# Designing a minibinder for an unannotated freshwater protein

The target, an unannotated protein from a freshwater metagenome or possibly one domain of it, has this sequence: MTGGNDVRVSGLLLVAQPDGSAVLVGSMVNGADTPEDLLAVAAGEVVGVLSATTLPMAQNKPLYFAGDSANAKVIFPTITAKPGERIKVKLFFSHAGELDLDAIVREQDGIYAGVTA

The starting binder is a miniprotein of 93 residues: SRRRKIDIFVEKIGDEVTITVRVDGKVVRIREKYSELKELVREDKDVEIARIDDDAYLKLILLDDGRLFLIFMSSNFSQLFDLENVRRRVRYN

In silico complex, binder last:
Amino acid sequence: MTGGNDVRVSGLLLVAQPDGSAVLVGSMVNGADTPEDLLAVAAGEVVGVLSATTLPMAQNKPLYFAGDSANAKVIFPTITAKPGERIKVKLFFSHAGELDLDAIVREQDGIYAGVTA
Amino acid sequence: SRRRKIDIFVEKIGDEVTITVRVDGKVVRIREKYSELKELVREDKDVEIARIDDDAYLKLILLDDGRLFLIFMSSNFSQLFDLENVRRRVRYN
Repeated sequence: MTGGNDVRVSGLLLVAQPDGSAVLVGSMVNGADTPEDLLAVAAGEVVGVLSATTLPMAQNKPLYFAGDSANAKVIFPTITAKPGERIKVKLFFSHAGELDLDAIVREQDGIYAGVTA
Repeated sequence: SRRRKIDIFVEKIGDEVTITVRVDGKVVRIREKYSELKELVREDKDVEIARIDDDAYLKLILLDDGRLFLIFMSSNFSQLFDLENVRRRVRYN
């Protein structure tokens, strides 16, 4: 396996929605010289709905999940964590494998007011 | 979003995987060898293996490290199962 060591994730968090869903915020980039794919994202045991079947990650072409530069979307139908709590997020990459991290859940207000499903 | 009555049972005994999904009365059951499930998804890494209705379906993902996961997807409920060592029932209503 090659390329697995060069996936970087920045600013990853969840924004809770009024209907009980959540939207992924943040970015990730593949620094490896071979293509990568994000296959799935889970928050706890809930699997997010990706804006495409899989999300391709060409070398040094970031995925941006929210904001003016967003080019991808991940929506979790339900989330058990409340704003202010942390939830384990698992990222499933075809080559790099599973990357686990803790993400904070934020309210849909302030700078996150425009983050909608 | 539509609320659904969902009952999922996933069990691996030896190499035999049993997946039973009930969604609002519709039932899908899959019984297959773990090794065969890996072969189904080996080339594509992400394969839909069954569809319960226009909203709910099952898919597999396979990582290069050899780990196989089952995902149940629907518009208002989803669930991930690591198929390596699994015996789980999940209900959503």

The site combines the target's hydrophobic L39, V47, V49 and F92 with its acidic E45 and E98 and a loop carrying S94, H95 and G97. The binder meets it mainly with strands, and its L80 forms a backbone hydrogen bond with target E45. All structures are models, and every verdict on binding is a prediction drawn from the modeled interface, with nothing measured.

Each trial makes one or more replacements in the template, the best design so far, and is compared with it. Replacements always refer to the binder.

## D64P/Q79R

What do a proline in a loop and an arginine on a strand bring? The predicted effect is strongly positive, and both enter the template.

Binder D64 hydrogen-bonds to target H95 and to the backbone of target S94. Proline gives up those bonds but rests against both residues and reaches target G97. At binder position 79, a hydrogen bond to target E45 becomes a salt bridge. A stiffer loop and a complementary charge may each help, outweighing a few contacts lost elsewhere, but their shares cannot be separated.

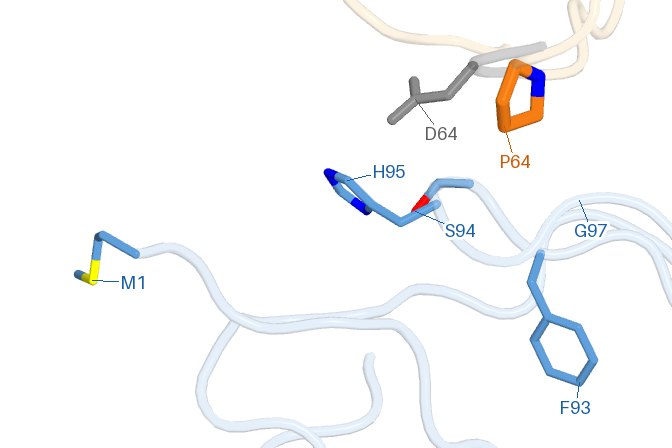
D64P beside target S94, H95 and G97, with the old side chain gray, the new one orange and target residues blue. Only one of the repeated predictions is pictured each time, with dashes for its possible hydrogen bonds; some don't hold up in repeat predictions, and the text doesn't count them.

## I71A

How does the binder respond to a smaller side chain facing target V47? The predicted effect is positive, and A71 is carried forward.

Alanine still touches target V47, while binder I61 regains a contact with target L39 that it lost in the previous trial. Removing bulk may let the two surfaces settle together more comfortably.

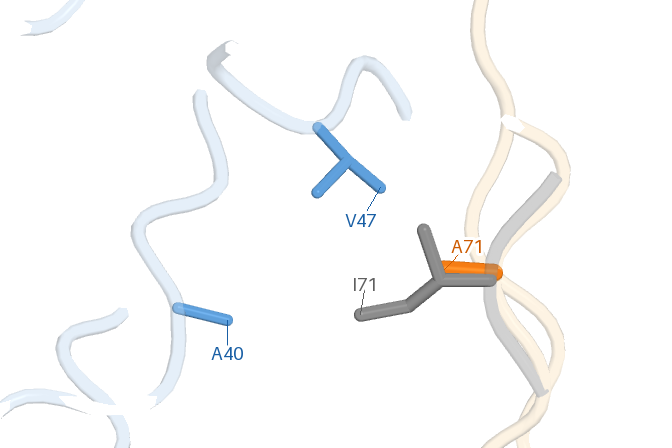
I71A with target A40 and V47.

## D44P/K45G/K59R/N76D

What follows from these replacements around the rim of the interface? Together they have a positive predicted effect, and all four join the template.

Binder P44 now grazes target S94. G45 gives up the lysine's packing against target L39 and S94, keeping only a light touch on L39. R59 preserves a hydrogen bond to the backbone of target L39, and D76 stays at the fringe of target P77 and T78. These contacts do not explain the gain. Proline and glycine might favor a useful backbone shape, but no replacement is tested alone.

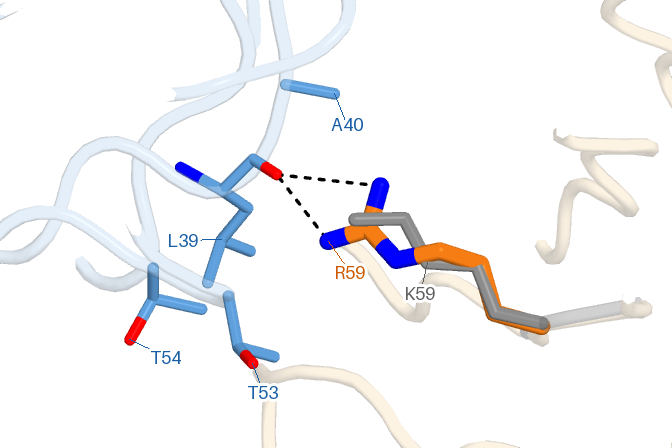
K59R with target L39, A40, T53 and T54.

## S78L

What happens when leucine replaces a serine beside hydrophobic target residues? The predicted effect is strongly negative, so the template keeps S78.

Binder S78 lies against target V47 and hydrogen-bonds to its backbone. Leucine reaches target V49 and P77 as well, but has no hydroxyl to make that bond. Binder I61, M73 and L80 also lose contact with target F92, V49 and V47, respectively. The larger side chain probably sacrifices a polar anchor while crowding its neighbors.

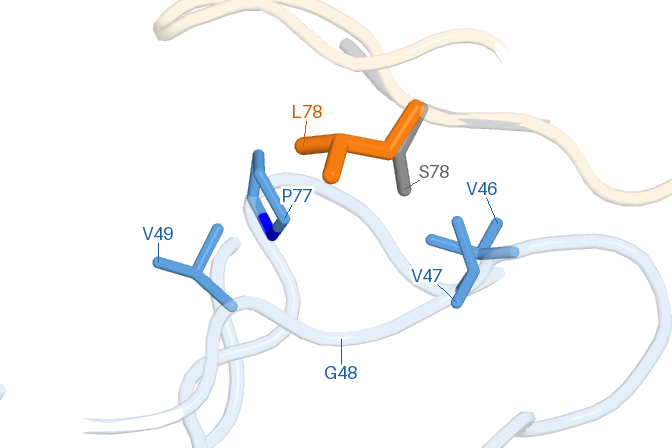
S78L with target V47, G48, V49 and P77.

## S74A

Does the hydroxyl of binder S74 matter? The predicted effect of removing it is neutral, and the template stands.

Serine and alanine both merely brush target V49 and P77. Unlike binder S78, this serine has no hydrogen bond to the target to lose.

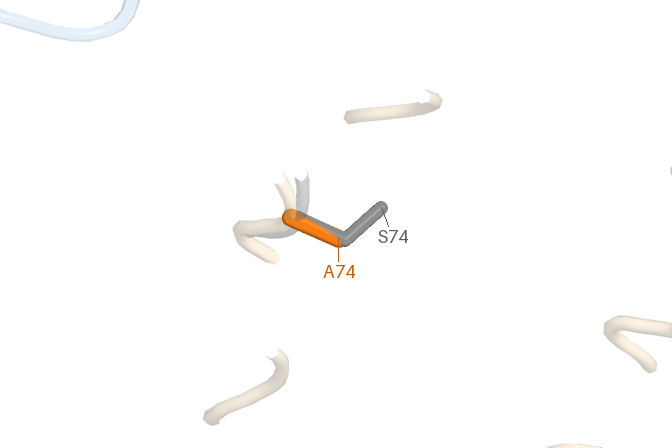
S74A, with no target residue close enough to be drawn.

## L80I

What does moving the branch point of this side chain do? The predicted effect is negligible, and L80 stays.

Isoleucine keeps the backbone hydrogen bond to target E45 and the hydrophobic contacts with target V47 and F92, and it also leans on E45. Binder S78 gains contact with target P77 as binder I61 loses target F92. Either isomer seems able to do the job.

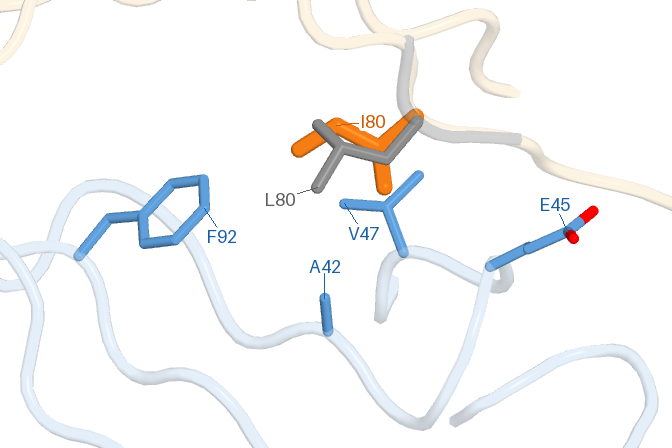
L80I with target A42, E45, V47 and F92.

## G45S/L63H/P64G/D76H

How does the binder fare with more polar side chains and a glycine in its loop? The predicted effect is strongly negative, and none is kept.

Binder H63 still meets target F92 and adds hydrogen bonds to target E98, while S45 contacts target S94 and H76 remains peripheral. G64, however, loses the proline's fit against target S94 and H95 and only skims G97. The new bonds may be poor compensation for a looser loop and a polar group beside an aromatic ring.

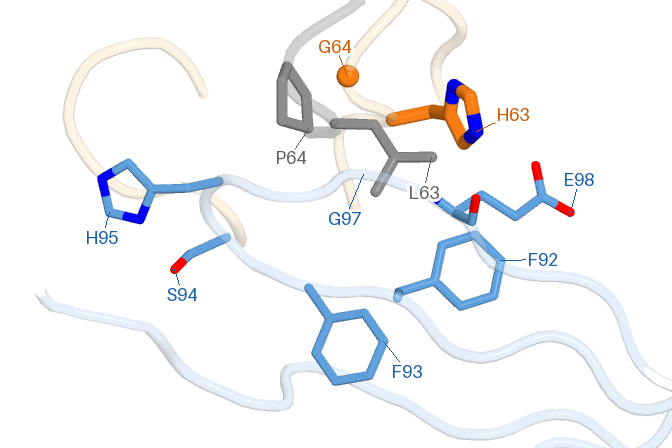
L63H/P64G with target F92, S94, H95, G97 and E98.

## L63S/R67M/D76E/S78D

What comes of changing both sides of the site at once? Here the predicted effect is severely negative, leaving the template as it is.

The variant cannot be placed reliably on the target, so its contacts are unknown. It removes the leucine that meets target F92, the arginine that pairs with target E98 and the serine that bonds to the backbone of target V47. Any of these could matter. Aspartate at binder position 78 also normally lacks a hydrogen to donate to a backbone carbonyl.

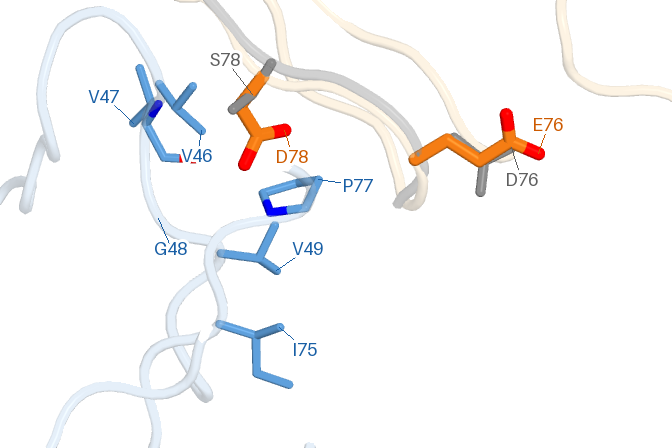
S78D/D76E laid onto the earlier design's pose, with target V47, G48, V49 and P77.

## P64K/R67D/S75T/Y92R

What does this redistribution of charge do? Its predicted effect is strongly negative, and the variant is dropped.

Binder R67 forms a salt bridge with target E98, whereas D67 puts a like charge beside it. K64 makes a backbone hydrogen bond with target S94 and touches H95, but loses G97. Binder positions 75 and 92 have little or no contact either way. Repulsion and the loss of proline are plausible causes, though neither is isolated.

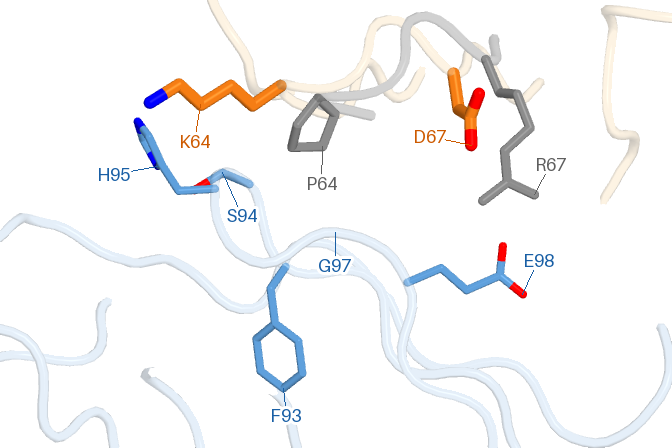
P64K/R67D with target S94, H95, G97 and E98.

## D46A/D65K/R67K/M73Q

And with lysine facing target E98 and glutamine near target V47? Overall the predicted effect is neutral, so the template is unchanged.

Binder K67 keeps the positive charge but only grazes target E98. Q73 loses the methionine's contact with target V49, retains V47 and hydrogen-bonds to the backbone of target G48. A46 is marginal and K65 makes no lasting contact. Binder R59, I61 and L63 pick up contacts with target T53, A40 and E98, respectively. The salt bridge thus appears dispensable in this combination, perhaps because gains offset losses.

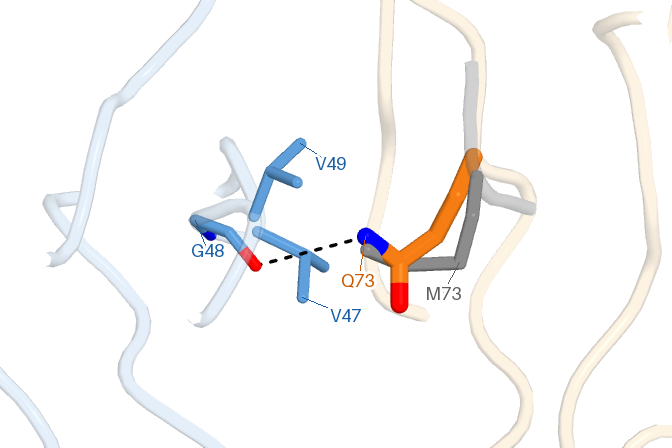
M73Q with target V47, G48 and V49.

## G45T/F69V

How do two beta-branched residues, both common in strands, perform? The predicted effect is sharply negative, and neither is adopted.

Binder F69 rests against target F92, which the shorter valine hardly reaches, and binder I61 loses F92 too. T45, like glycine, only brushes target L39. A gap in the hydrophobic cluster is the likeliest explanation, although threonine could also disturb a backbone shape that glycine allows.

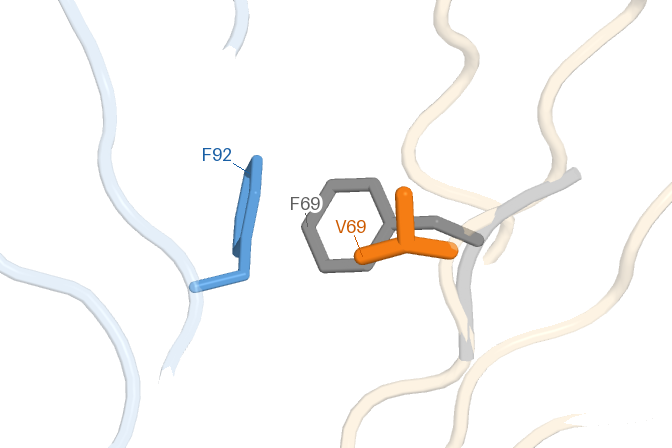
F69V with target F92.

## P44G/P64D/L80M/E84D

What happens when two prolines go, along with changes at positions 80 and 84? The predicted effect is strongly negative, and the template holds.

Binder D64 hydrogen-bonds to target H95 but lacks the proline's contacts with target S94 and G97. M80 preserves the leucine's interactions, G44 is peripheral and D84 stays off the target. Binder I61 again loses target F92. More flexible loops may be the cost, though the four replacements cannot be disentangled.

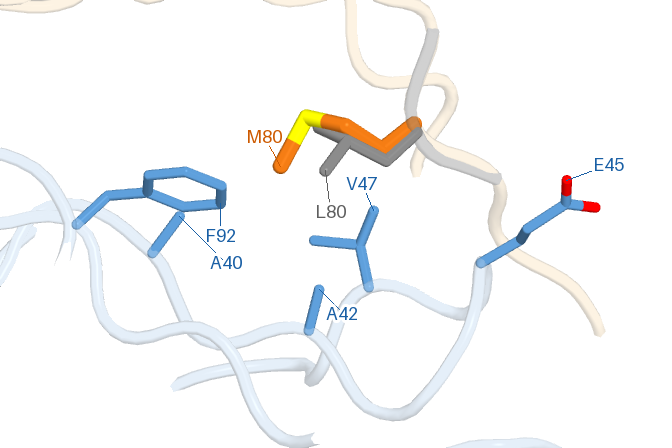
L80M with target A40, A42, E45, V47 and F92.

## L63F

What does another aromatic ring beside target F92 do? Even alone, this replacement has a strongly negative predicted effect, so L63 remains.

Binder F63 touches target F92, but binder I61 and F69 both lose it. The ring probably pushes apart a cluster that leucine fits. Hydrophobic character is evidently not enough here without the matching shape.

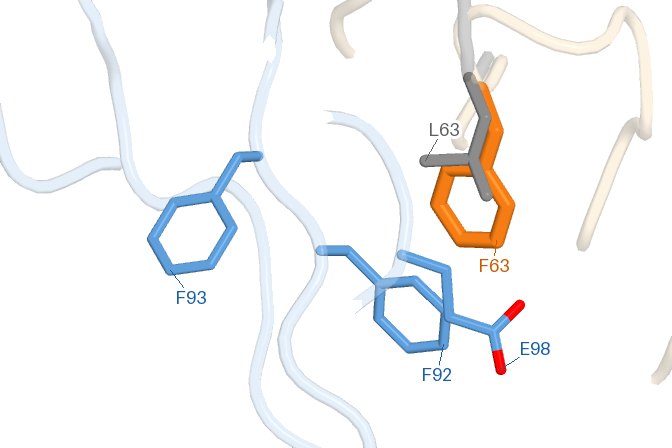
L63F with target F92, F93 and E98.

## D76F

How does phenylalanine fare in the loop near target P77? The predicted effect is neutral, and D76 is retained.

Like aspartate, the ring only skims target P77 and T78, so it probably buries little surface. A new hydrogen bond from binder R59 to the backbone of target T53 brings no evident benefit.

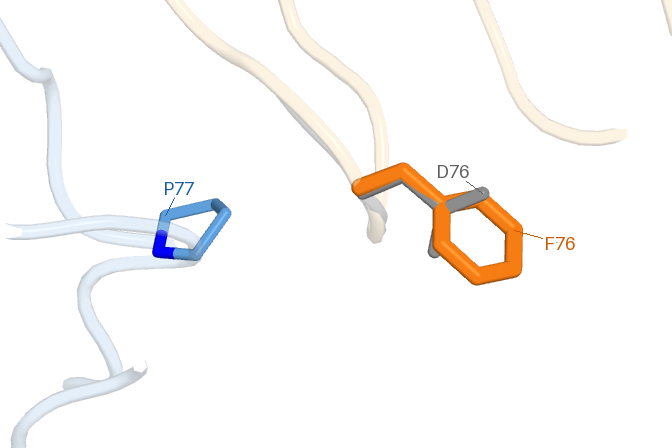
D76F with target P77.

## P44S/G45F/L63H/D76M

What if binder position 45 takes a ring, alongside three other replacements? The predicted effect is severely negative, and all are discarded.

No dependable bound arrangement emerges, so new contacts cannot be read. The variant removes the proline and glycine near target S94 and L39, and again replaces the leucine facing target F92 with histidine. Those changes are more plausible causes than M76, given the tolerance just seen at that position.

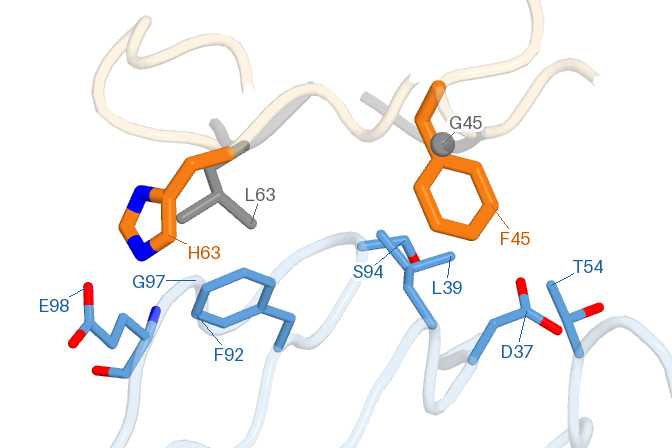
L63H/G45F laid onto the earlier design's pose, with target L39, T54, F92, S94 and E98.

## E32K/S74A

Does a charge reversal on another binder strand make a difference alongside S74A? The predicted effect is negligible, and the template stays.

Binder position 32 makes no persistent target contact with either charge, and A74 again just brushes target V49 and P77. This charge seems too far from the interface to count.

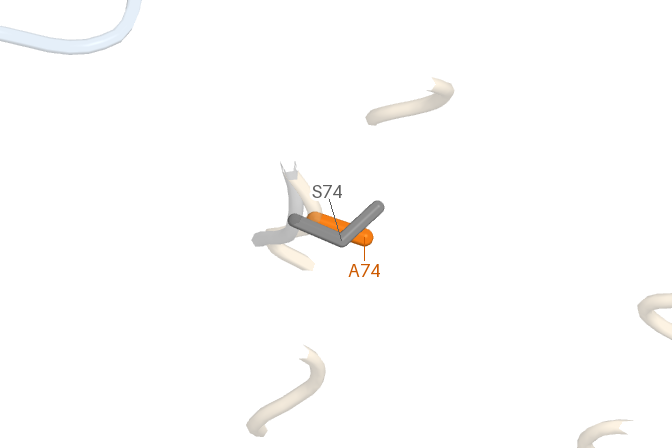
S74A in the E32K/S74A variant, with no target residue near enough to draw.

## V47R/S74A

What about arginine at the binder's own position 47, again with S74A? Once more the predicted effect is neutral, and neither is carried forward.

Neither valine nor arginine at this position engages the target, and A74 remains marginal. The bond from binder R59 to the backbone of target T53 reappears without changing the outcome.

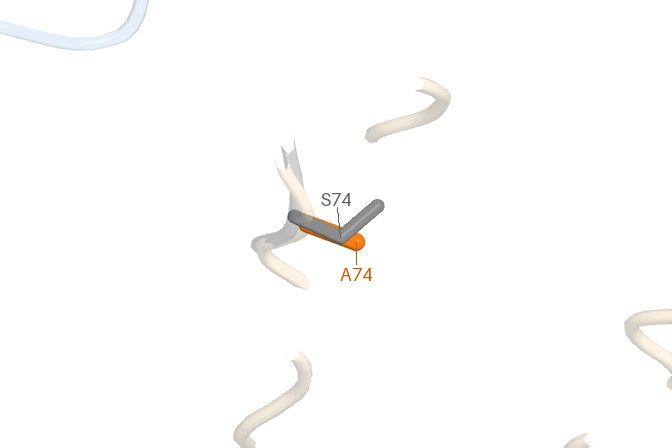
S74A in the V47R/S74A variant, with no target residue near enough to draw.

## P44Q/D46L/M73W/R79K

What comes of larger hydrophobic side chains, with glutamine and lysine replacements alongside? The predicted effect is negative, and the template is kept.

Binder L46 settles against target L39 and T54, and K79 forms a salt bridge with target E45, which R79 only rests against in the current template. However, W73 keeps target V49 while losing V47, and binder R59 loses its bond to the backbone of target L39. Q44 is peripheral. The added bulk may displace useful contacts, but no single cause is established.

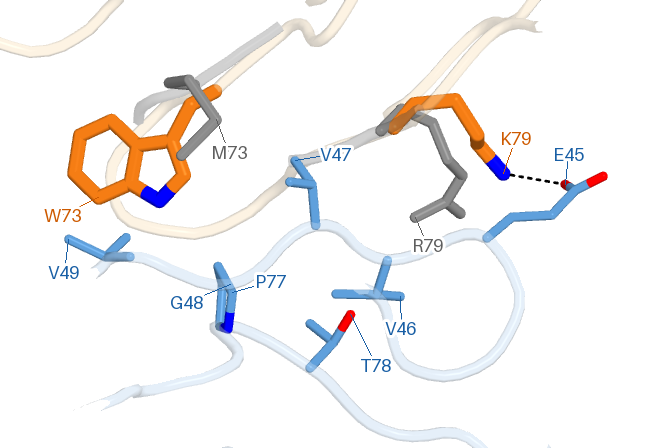
R79K/M73W with target E45, V47, V49 and P77.

## D76I

How does a branched aliphatic side chain do at position 76? Its predicted effect is neutral, and the template keeps aspartate.

Binder I76 has the same faint contact with target P77 and T78 as aspartate and phenylalanine, suggesting that this position is too exposed to be selective.

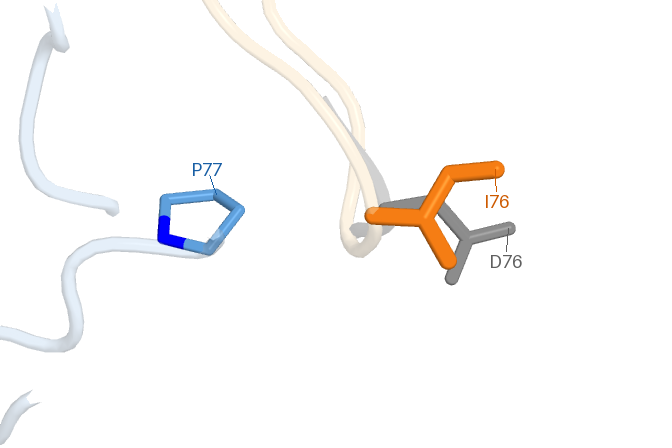
D76I with target P77.

## The resulting design

The best design overall is the template from the third trial, carrying D44P/K45G/K59R/D64P/I71A/N76D/Q79R. It is predicted to bind far better than the start, and its interface is modeled with confidence.

Its sequence is: SRRRKIDIFVEKIGDEVTITVRVDGKVVRIREKYSELKELVREPGDVEIARIDDDAYLRLILLPDGRLFLAFMSSDFSRLFDLENVRRRVRYN

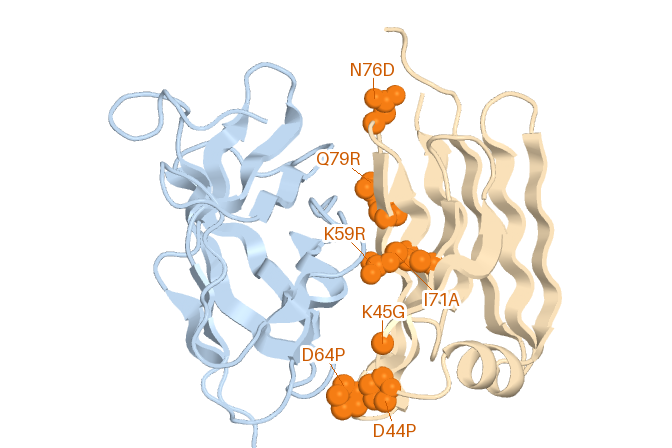
The whole final complex, with the target pale blue, the binder pale orange and side chains that differ from the start as orange spheres.

## What this target wants

The predictions favor a closely fitted hydrophobic cluster around target F92, made from binder I61, L63, F69 and leucine or isoleucine at 80. Near target V47, they favor a small side chain at binder position 71 and serine at 78, whose hydroxyl can bond to the target backbone. Binder position 73 takes methionine, or glutamine in one combination.

Around this core, the preferred design has backbone pairing between binder L80 and target E45, binder R79 and R88 beside that glutamate, and binder R59 bonded to the backbone of target L39. It has a positive charge at binder position 67 facing target E98, and binder P64 against the target's S94 to G97 loop. P64 and the binder's P44 and G45 look worth keeping, though they are only ever changed alongside other replacements.

The predictions argue most directly against extra bulk at binder positions 63 and 78. Combined replacements also caution against polar residues at 63, a shorter side chain at 69 and an acid at 67. Binder positions 32, 47, 74 and 76 accept the single or paired replacements tried there with no predicted gain.